Side-chain swaps in a minibinder against Protein MioC homolog

The target is Protein MioC homolog from Pasteurellales: MKTKICIITGSTLGGAEYVAEHIAEILEQQDYPVRLEHGPNFEEVIDEKCWLVVTSTHGAGELPDNIKPLFEKLAFHPKQLADLRFAVIGLGNSDYDTFCHAVDHVEQLLLSKDALQLCESLRMDMLTITDPEHTAEQWLPQFLSQL

The starting minibinder is: MKTLVVKITGKPENIKIDERALKIIKRYAKDGGLKVVKVEGDTIELVPEPTEKHNKKYNSLKTDKEKEDYKLALKEDILELVRGEGVKVEVVER

Co-folded model of the target and the binder:
């Protein structure tokens, strides 16, 4: 049985949701069990063992409001997450010095909890990328090869 | 209280909003619609209205910088959904 993948999205208006829904369709076509959660609460995802976090960067490099509570609760969670595996996709704009800083925040927090990062994060610059869904598709094998 | 308006402008053939993007924009827009506000030559302006939640969030922000950052985040999130040559997105107060 293929690894169950929990896709977690963070965005203000749903840009990351679009990419994540596309990825979920591809994964399901390849017979991966997928759970897709847009802006979930901590309790909704903490028991999942493989996270794919798809996030925009908000404001001055912060996480979007709809997933900020999840990661805040996680930061104060007393248990280490040594059996959690994860990867991150970020959407950002390279005109800003906070380009994809939400990805950095997710990486730093999960690694501080002993979670295993499966592959290098994808950082998509929306100024230059014409087809972010295709770009994510091309990255996806790196992630899947580590499951 | 200020209301934020997100304006999407560009040529009609370049503003292709597929079913997935439209579903996502409708979660944002009050009453689930896009409104044609202005037609000027071969360019149209489409305006989704922000939900009450976004307006309440915006009006709770204390500094001009926080408000500008919020508007920028909205603009960029819409640009992540709507793509096309000559398509522009603006976020304005009303």
């Amino acid at each position: 049985m293929k690894t169950k993948i929990c896709i977690i999205t963070g965005s203000t208006l749903g840009g990351a949701e679009y990419v994540a829904e596309h990825i979920a369709e591809i994964l399901e076509q390849q017979d991966y069990p997928v759970r897709l959660e847009h802006g979930p609460n901590f309790e909704e995802v903490i028991d999942e063992k493989c996270w794919l976090v798809v996030t925009s960067t908000h404001g001055a490099g912060e996480l979007p409001d709809n997933i900020k509570p999840l990661f805040e609760k996680l930061a104060f969670h007393p248990k280490q997450l040594a059996d959690l595996r994860f990867a991150v996709i970020g959407l950002g704009n390279s005109d800003y010095d906070t380009f994809c800083h939400a990805v950095d925040h997710v990486e730093q927090l999960l690694l501080s909890k002993d979670a295993l990062q499966l592959c290098e994060s994808l950082r998509m610059d929306m100024l230059t990328i014409t087809d972010p869904e295709h770009t994510a598709e091309q990255w996806l094998p790196q992630f899947l090869s580590q499951l | 209280m200020k209301t934020l308006v997100v304006k999407i402008t560009g040529k009609p053939e370049n503003i292709k909003i597929d079913e997935r993007a439209l579903k996502i924009i409708k979660r944002y827009a009050k009453d689930g619609g896009l409104k044609v506000v202005k037609v000027e030559g071969d360019t149209i302006e489409l305006v989704p209205e922000p939900t009450e939640k976004h307006n309440k969030k915006y009006n709770s922000l204390k500094t001009d910088k926080e408000k500008e950052d919020y508007k920028l985040a909205l603009k960029e999130d819409i640009l992540e959904l709507v793509r096309g040559e000559g398509v522009k997105v603006e976020v304005v107060e009303r």

All structures and binding outcomes described here are predictions, with no measured affinities behind them.

The first variant combines Y28V and L74F and is predicted to bind more weakly than the starting design, which remains the baseline. Binder Y28, in helix 1, and L74, in helix 3, both touch target L13, and L74 also meets target T12. The variant has no reliable modelled position on the target. Disturbed packing around L13 is a plausible cause, but neither swap can be singled out.

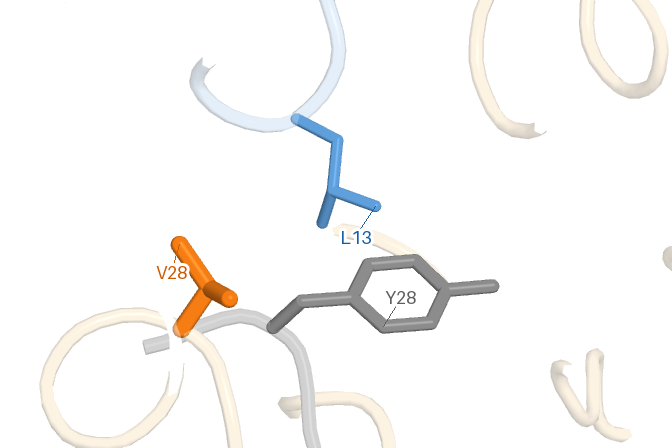
The Y28V swap beside target L13, with the old side chain gray, the new one orange and the target residue blue. In every panel, a dashed line is a polar contact in that particular model; the text counts only contacts that most of the models share.

With A21F, predicted binding is far weaker. Binder A21, in helix 1, rests against target Y18, and with phenylalanine there the complex cannot be modelled with confidence. The space beside the tyrosine probably suits a methyl group and has no room for another ring.

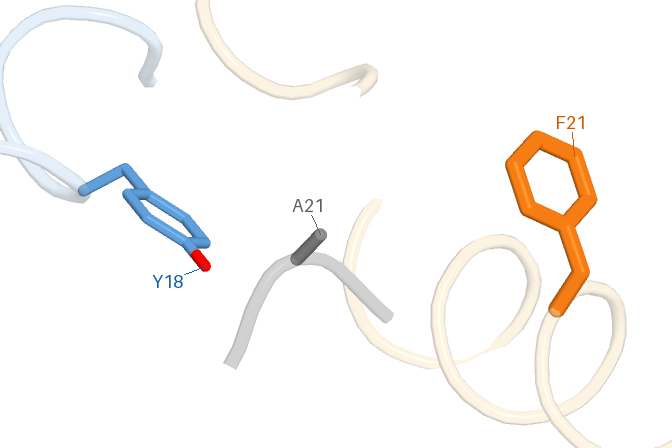
A21F laid onto the baseline pose, beside target Y18.

A variant pairing I24K with E80Y is predicted to bind far more weakly. Binder I24, in helix 1, lies against target G14, E17 and Y18, while E80, in helix 3, hydrogen-bonds to target S56 and touches L91 and M126. No dependable pose emerges. Burying a lysine charge could be costly, as could fitting in a bulky tyrosine, and the pair does not separate these effects.

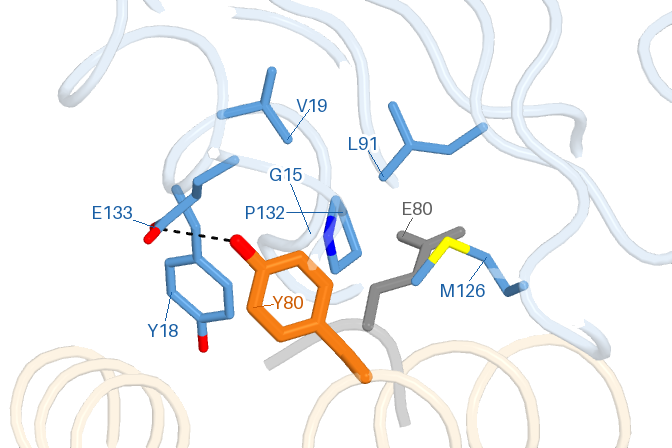
E80Y among target residues including Y18, L91, M126 and P132.

Together, D18V and L74M give far weaker predicted binding. Binder D18, in a loop, hydrogen-bonds to target Y18, which a valine side chain cannot do. Methionine keeps position 74 nonpolar but changes the shape offered to target T12 and L13. The variant's placement is uncertain, and the lost hydrogen bond is only one possible explanation.

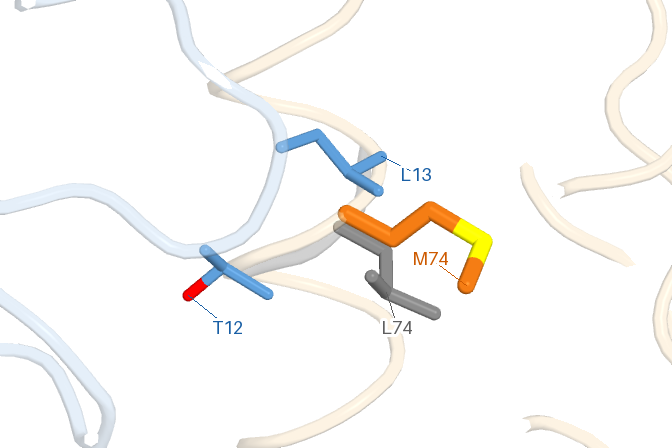
L74M laid onto the baseline pose, with target T12 and L13.

The R83M variant is predicted to bind far more weakly. From a binder loop, R83 forms a salt bridge with target E133 and leans against P132. Methionine is long and flexible but uncharged, and it yields no convincing complex, which suggests that the charge pair matters here.

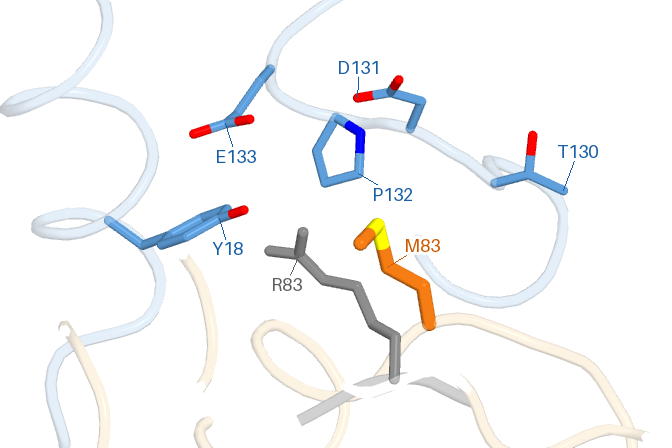
R83M near target D131, P132 and E133.

Swapping in isoleucine with A21I makes predicted binding far weaker. The binder no longer settles into a clear pose. Isoleucine is smaller than phenylalanine but branches close to the backbone, so both swaps point to a tight space against target Y18.

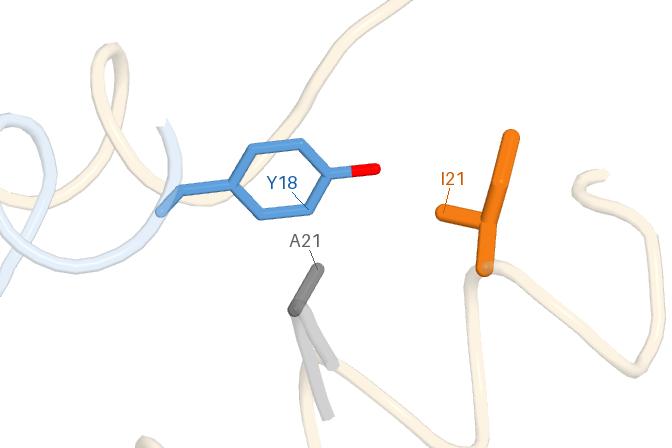
A21I laid onto the baseline pose, next to target Y18.

Combining A21I with E80D gives a variant predicted to bind far more weakly than the baseline. Its bound arrangement is unresolved. Aspartate keeps the charge of binder E80 but may be too short to reach target S56. Since A21I alone causes a large loss, the pair says little about E80D.

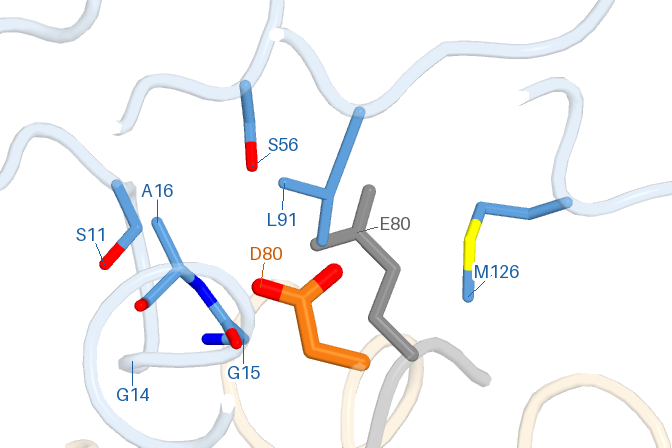
E80D laid onto the baseline pose, near target G15, S56, L91 and M126.

The L74I variant is predicted to bind more tightly and becomes the baseline. Isoleucine meets target T12 and L13, as leucine does. Elsewhere, binder K57 gains packing with target D65, Y70 with target T12 and D77 with target G15, while H54 loses touch with target L13. Moving the side-chain branch may let the surrounding surface seat better.

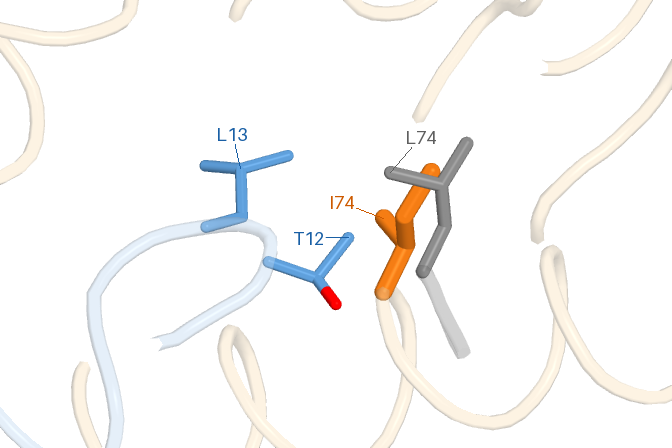
L74I beside target T12 and L13.

With R20S, the binder is predicted to bind far more weakly. In the baseline, R20 extends from helix 1 across target Y18, E21 and H22, hydrogen-bonding to H22 and forming a salt bridge with E25. Serine has neither the reach nor the charge for this acidic helix face, which probably explains why no reliable pose remains.

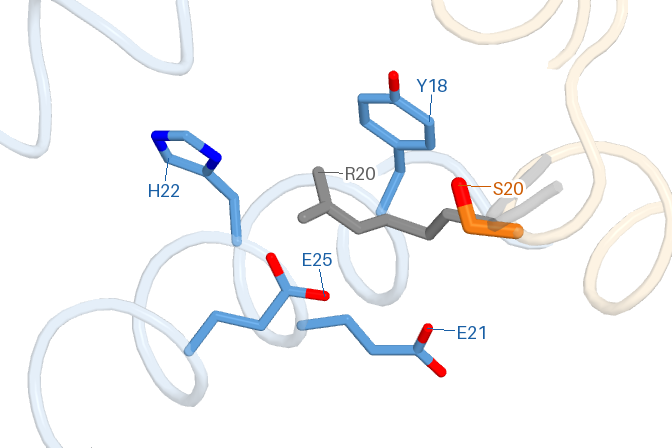
R20S laid onto the baseline pose, with target Y18, E21, H22 and E25.

Y70T gives far weaker predicted binding. Binder Y70, in helix 3, contacts target T12 and H58, which belong to separate loops. The threonine variant cannot be placed with confidence, and its short side chain is probably unable to span the gap that the ring covers.

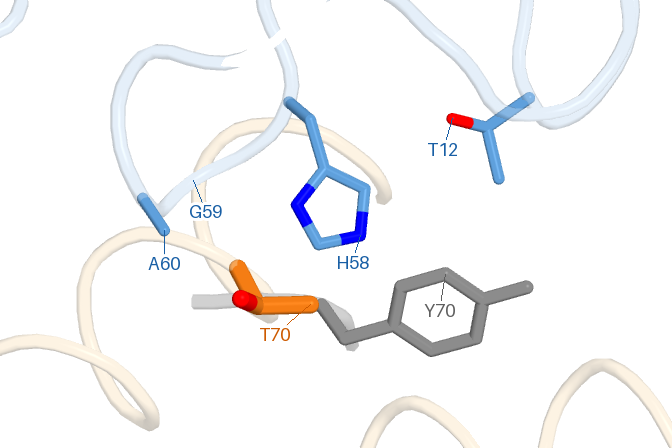
Y70T with target T12, H58, G59 and A60.

The I78H variant is predicted to bind far more weakly. Binder I78, in helix 3, makes a nonpolar contact with target L13, whereas histidine leaves the docking uncertain. A flat, polar ring is likely a poor partner for that leucine.

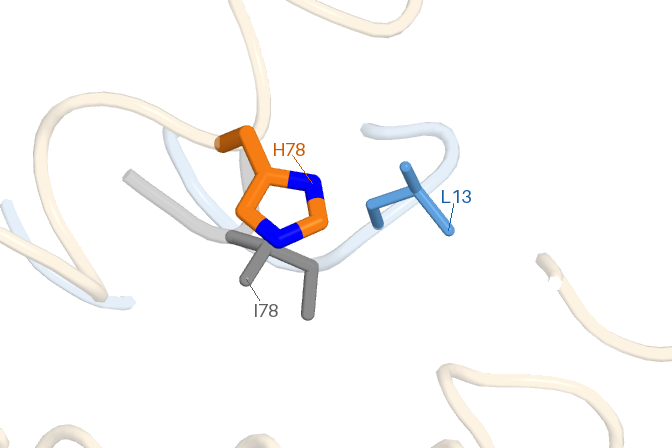
I78H beside target L13.

With E76I, predicted binding is tighter, and the swap joins L74I in the baseline. Binder E76, in helix 3, hydrogen-bonds to target N93. Isoleucine gives up that bond and instead nestles against target G92, N93 and M126, while binder L72 gains contact with N93. Nonpolar packing seems to be worth more here than a hydrogen bond that requires a charged group to shed water.

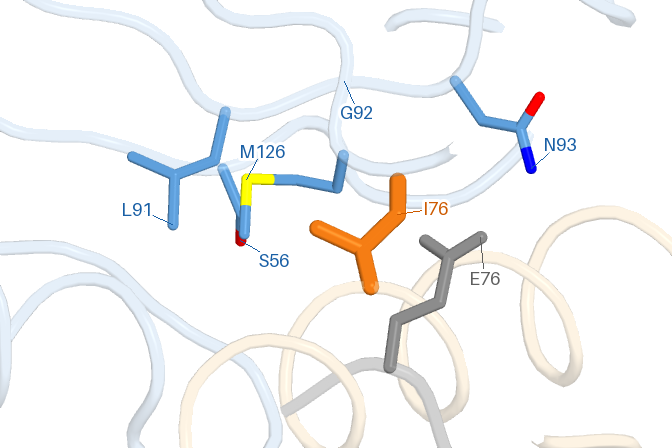
E76I near target L91, G92, N93 and M126.

The D77A variant is predicted to bind far more weakly. Binder D77, in helix 3, hydrogen-bonds to the backbone of target T12, L13, G14 and G15. Consecutive backbone amides in a loop can form a good site for a negative group. Alanine offers them no acceptor, and the lack of a trustworthy pose suggests that an anchor has been removed.

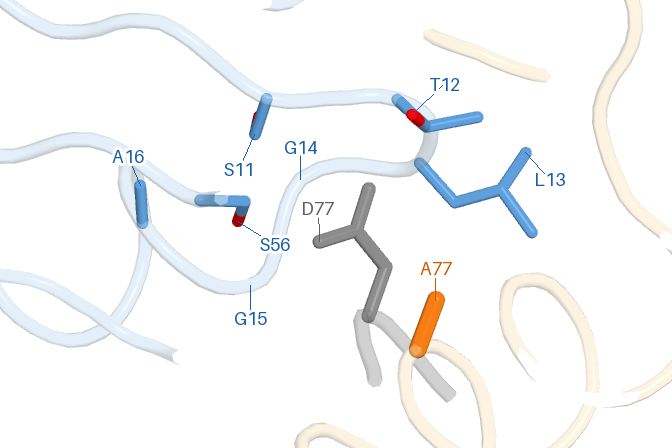
D77A beside the target stretch from S11 to A16, with S56.

E80V tightens predicted binding and is carried forward. In the baseline preceding this swap, binder E80 lies among target G15, Y18, V19, M126 and P132, close to the like charge of E133. Valine keeps the packing except with V19, and binder I74 regains contact with target T12. The benefit probably comes from taking a carboxylate out of largely nonpolar surroundings and relieving the repulsion.

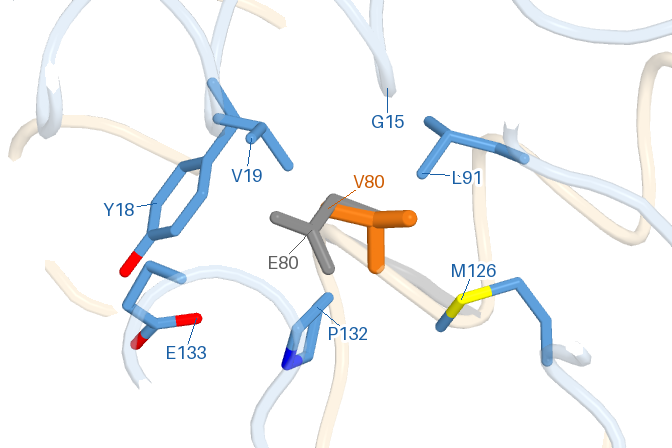
E80V among target G15, Y18, V19, M126, P132 and E133.

With D77I, the binder is predicted to bind far more weakly. Isoleucine still touches target L13 and G15, but the aspartate's hydrogen bonds to the loop backbone are gone. Binder H54 also loses its bond to the backbone of target T12, and K57 its packing with target D65. Read alongside D77A, this suggests that filling the space cannot replace the polar bonds.

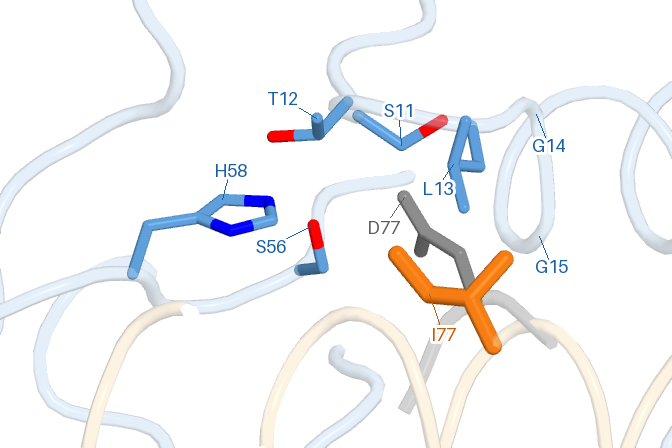
D77I with target T12, L13, G14, G15, S56 and H58.

A variant carrying Y28W and I74M is predicted to bind more tightly, and both swaps are kept. In the baseline, binder Y28 touches target L13, G14 and E17 and hydrogen-bonds to E17. Tryptophan lies against L13 and bonds to its backbone instead. Binder M74 keeps the contacts with target T12 and L13, while I76 loses target M126. The new backbone bond may help, though neither swap is tested alone. Methionine is evidently acceptable in this setting, which casts some suspicion on D18V in the earlier pairing with L74M.

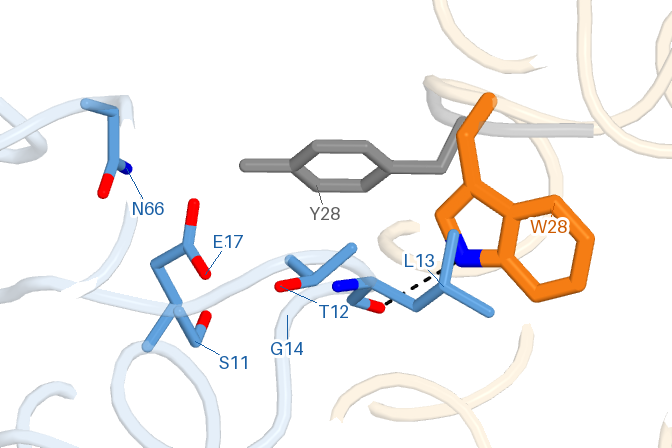
Y28W near target T12, L13, G14 and E17.

The best design overall carries Y28W, L74M, E76I and E80V relative to the start, and is predicted to bind far more tightly, with a confidently modelled interface.

Its sequence is: MKTLVVKITGKPENIKIDERALKIIKRWAKDGGLKVVKVEGDTIELVPEPTEKHNKKYNSLKTDKEKEDYKLAMKIDILVLVRGEGVKVEVVER

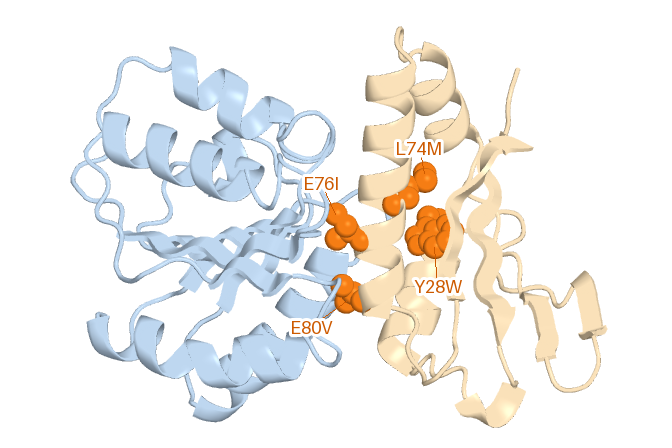
The whole final complex, with the target pale blue, the binder pale orange and the side chains that differ from the start as orange spheres.

The predictions favor a binder that meets the target loop from T12 to G15 with a polar anchor surrounded by close packing. Binder D77 supplies the anchor, bonding to the backbone of target T12 and L13 in the final model. Around it, the favored binder residues are isoleucine at 78, tyrosine at 70 and a nonpolar side chain at 74, either isoleucine or, better, methionine together with tryptophan at 28. At binder positions 76 and 80, isoleucine and valine are preferred to glutamate.

Along the target helix bearing Y18, the predictions favor a small residue at binder position 21 and an arginine at 20 that reaches target E21 and E25. Another arginine, at 83, pairs with target D131 and E133. Binder D18 and I24 are sensible to keep, although they are changed only in paired swaps. The changes to avoid are added bulk at 21, a short side chain at 70, a polar ring at 78, removal of the arginine at 20 or 83, and a nonpolar replacement for the aspartate at 77.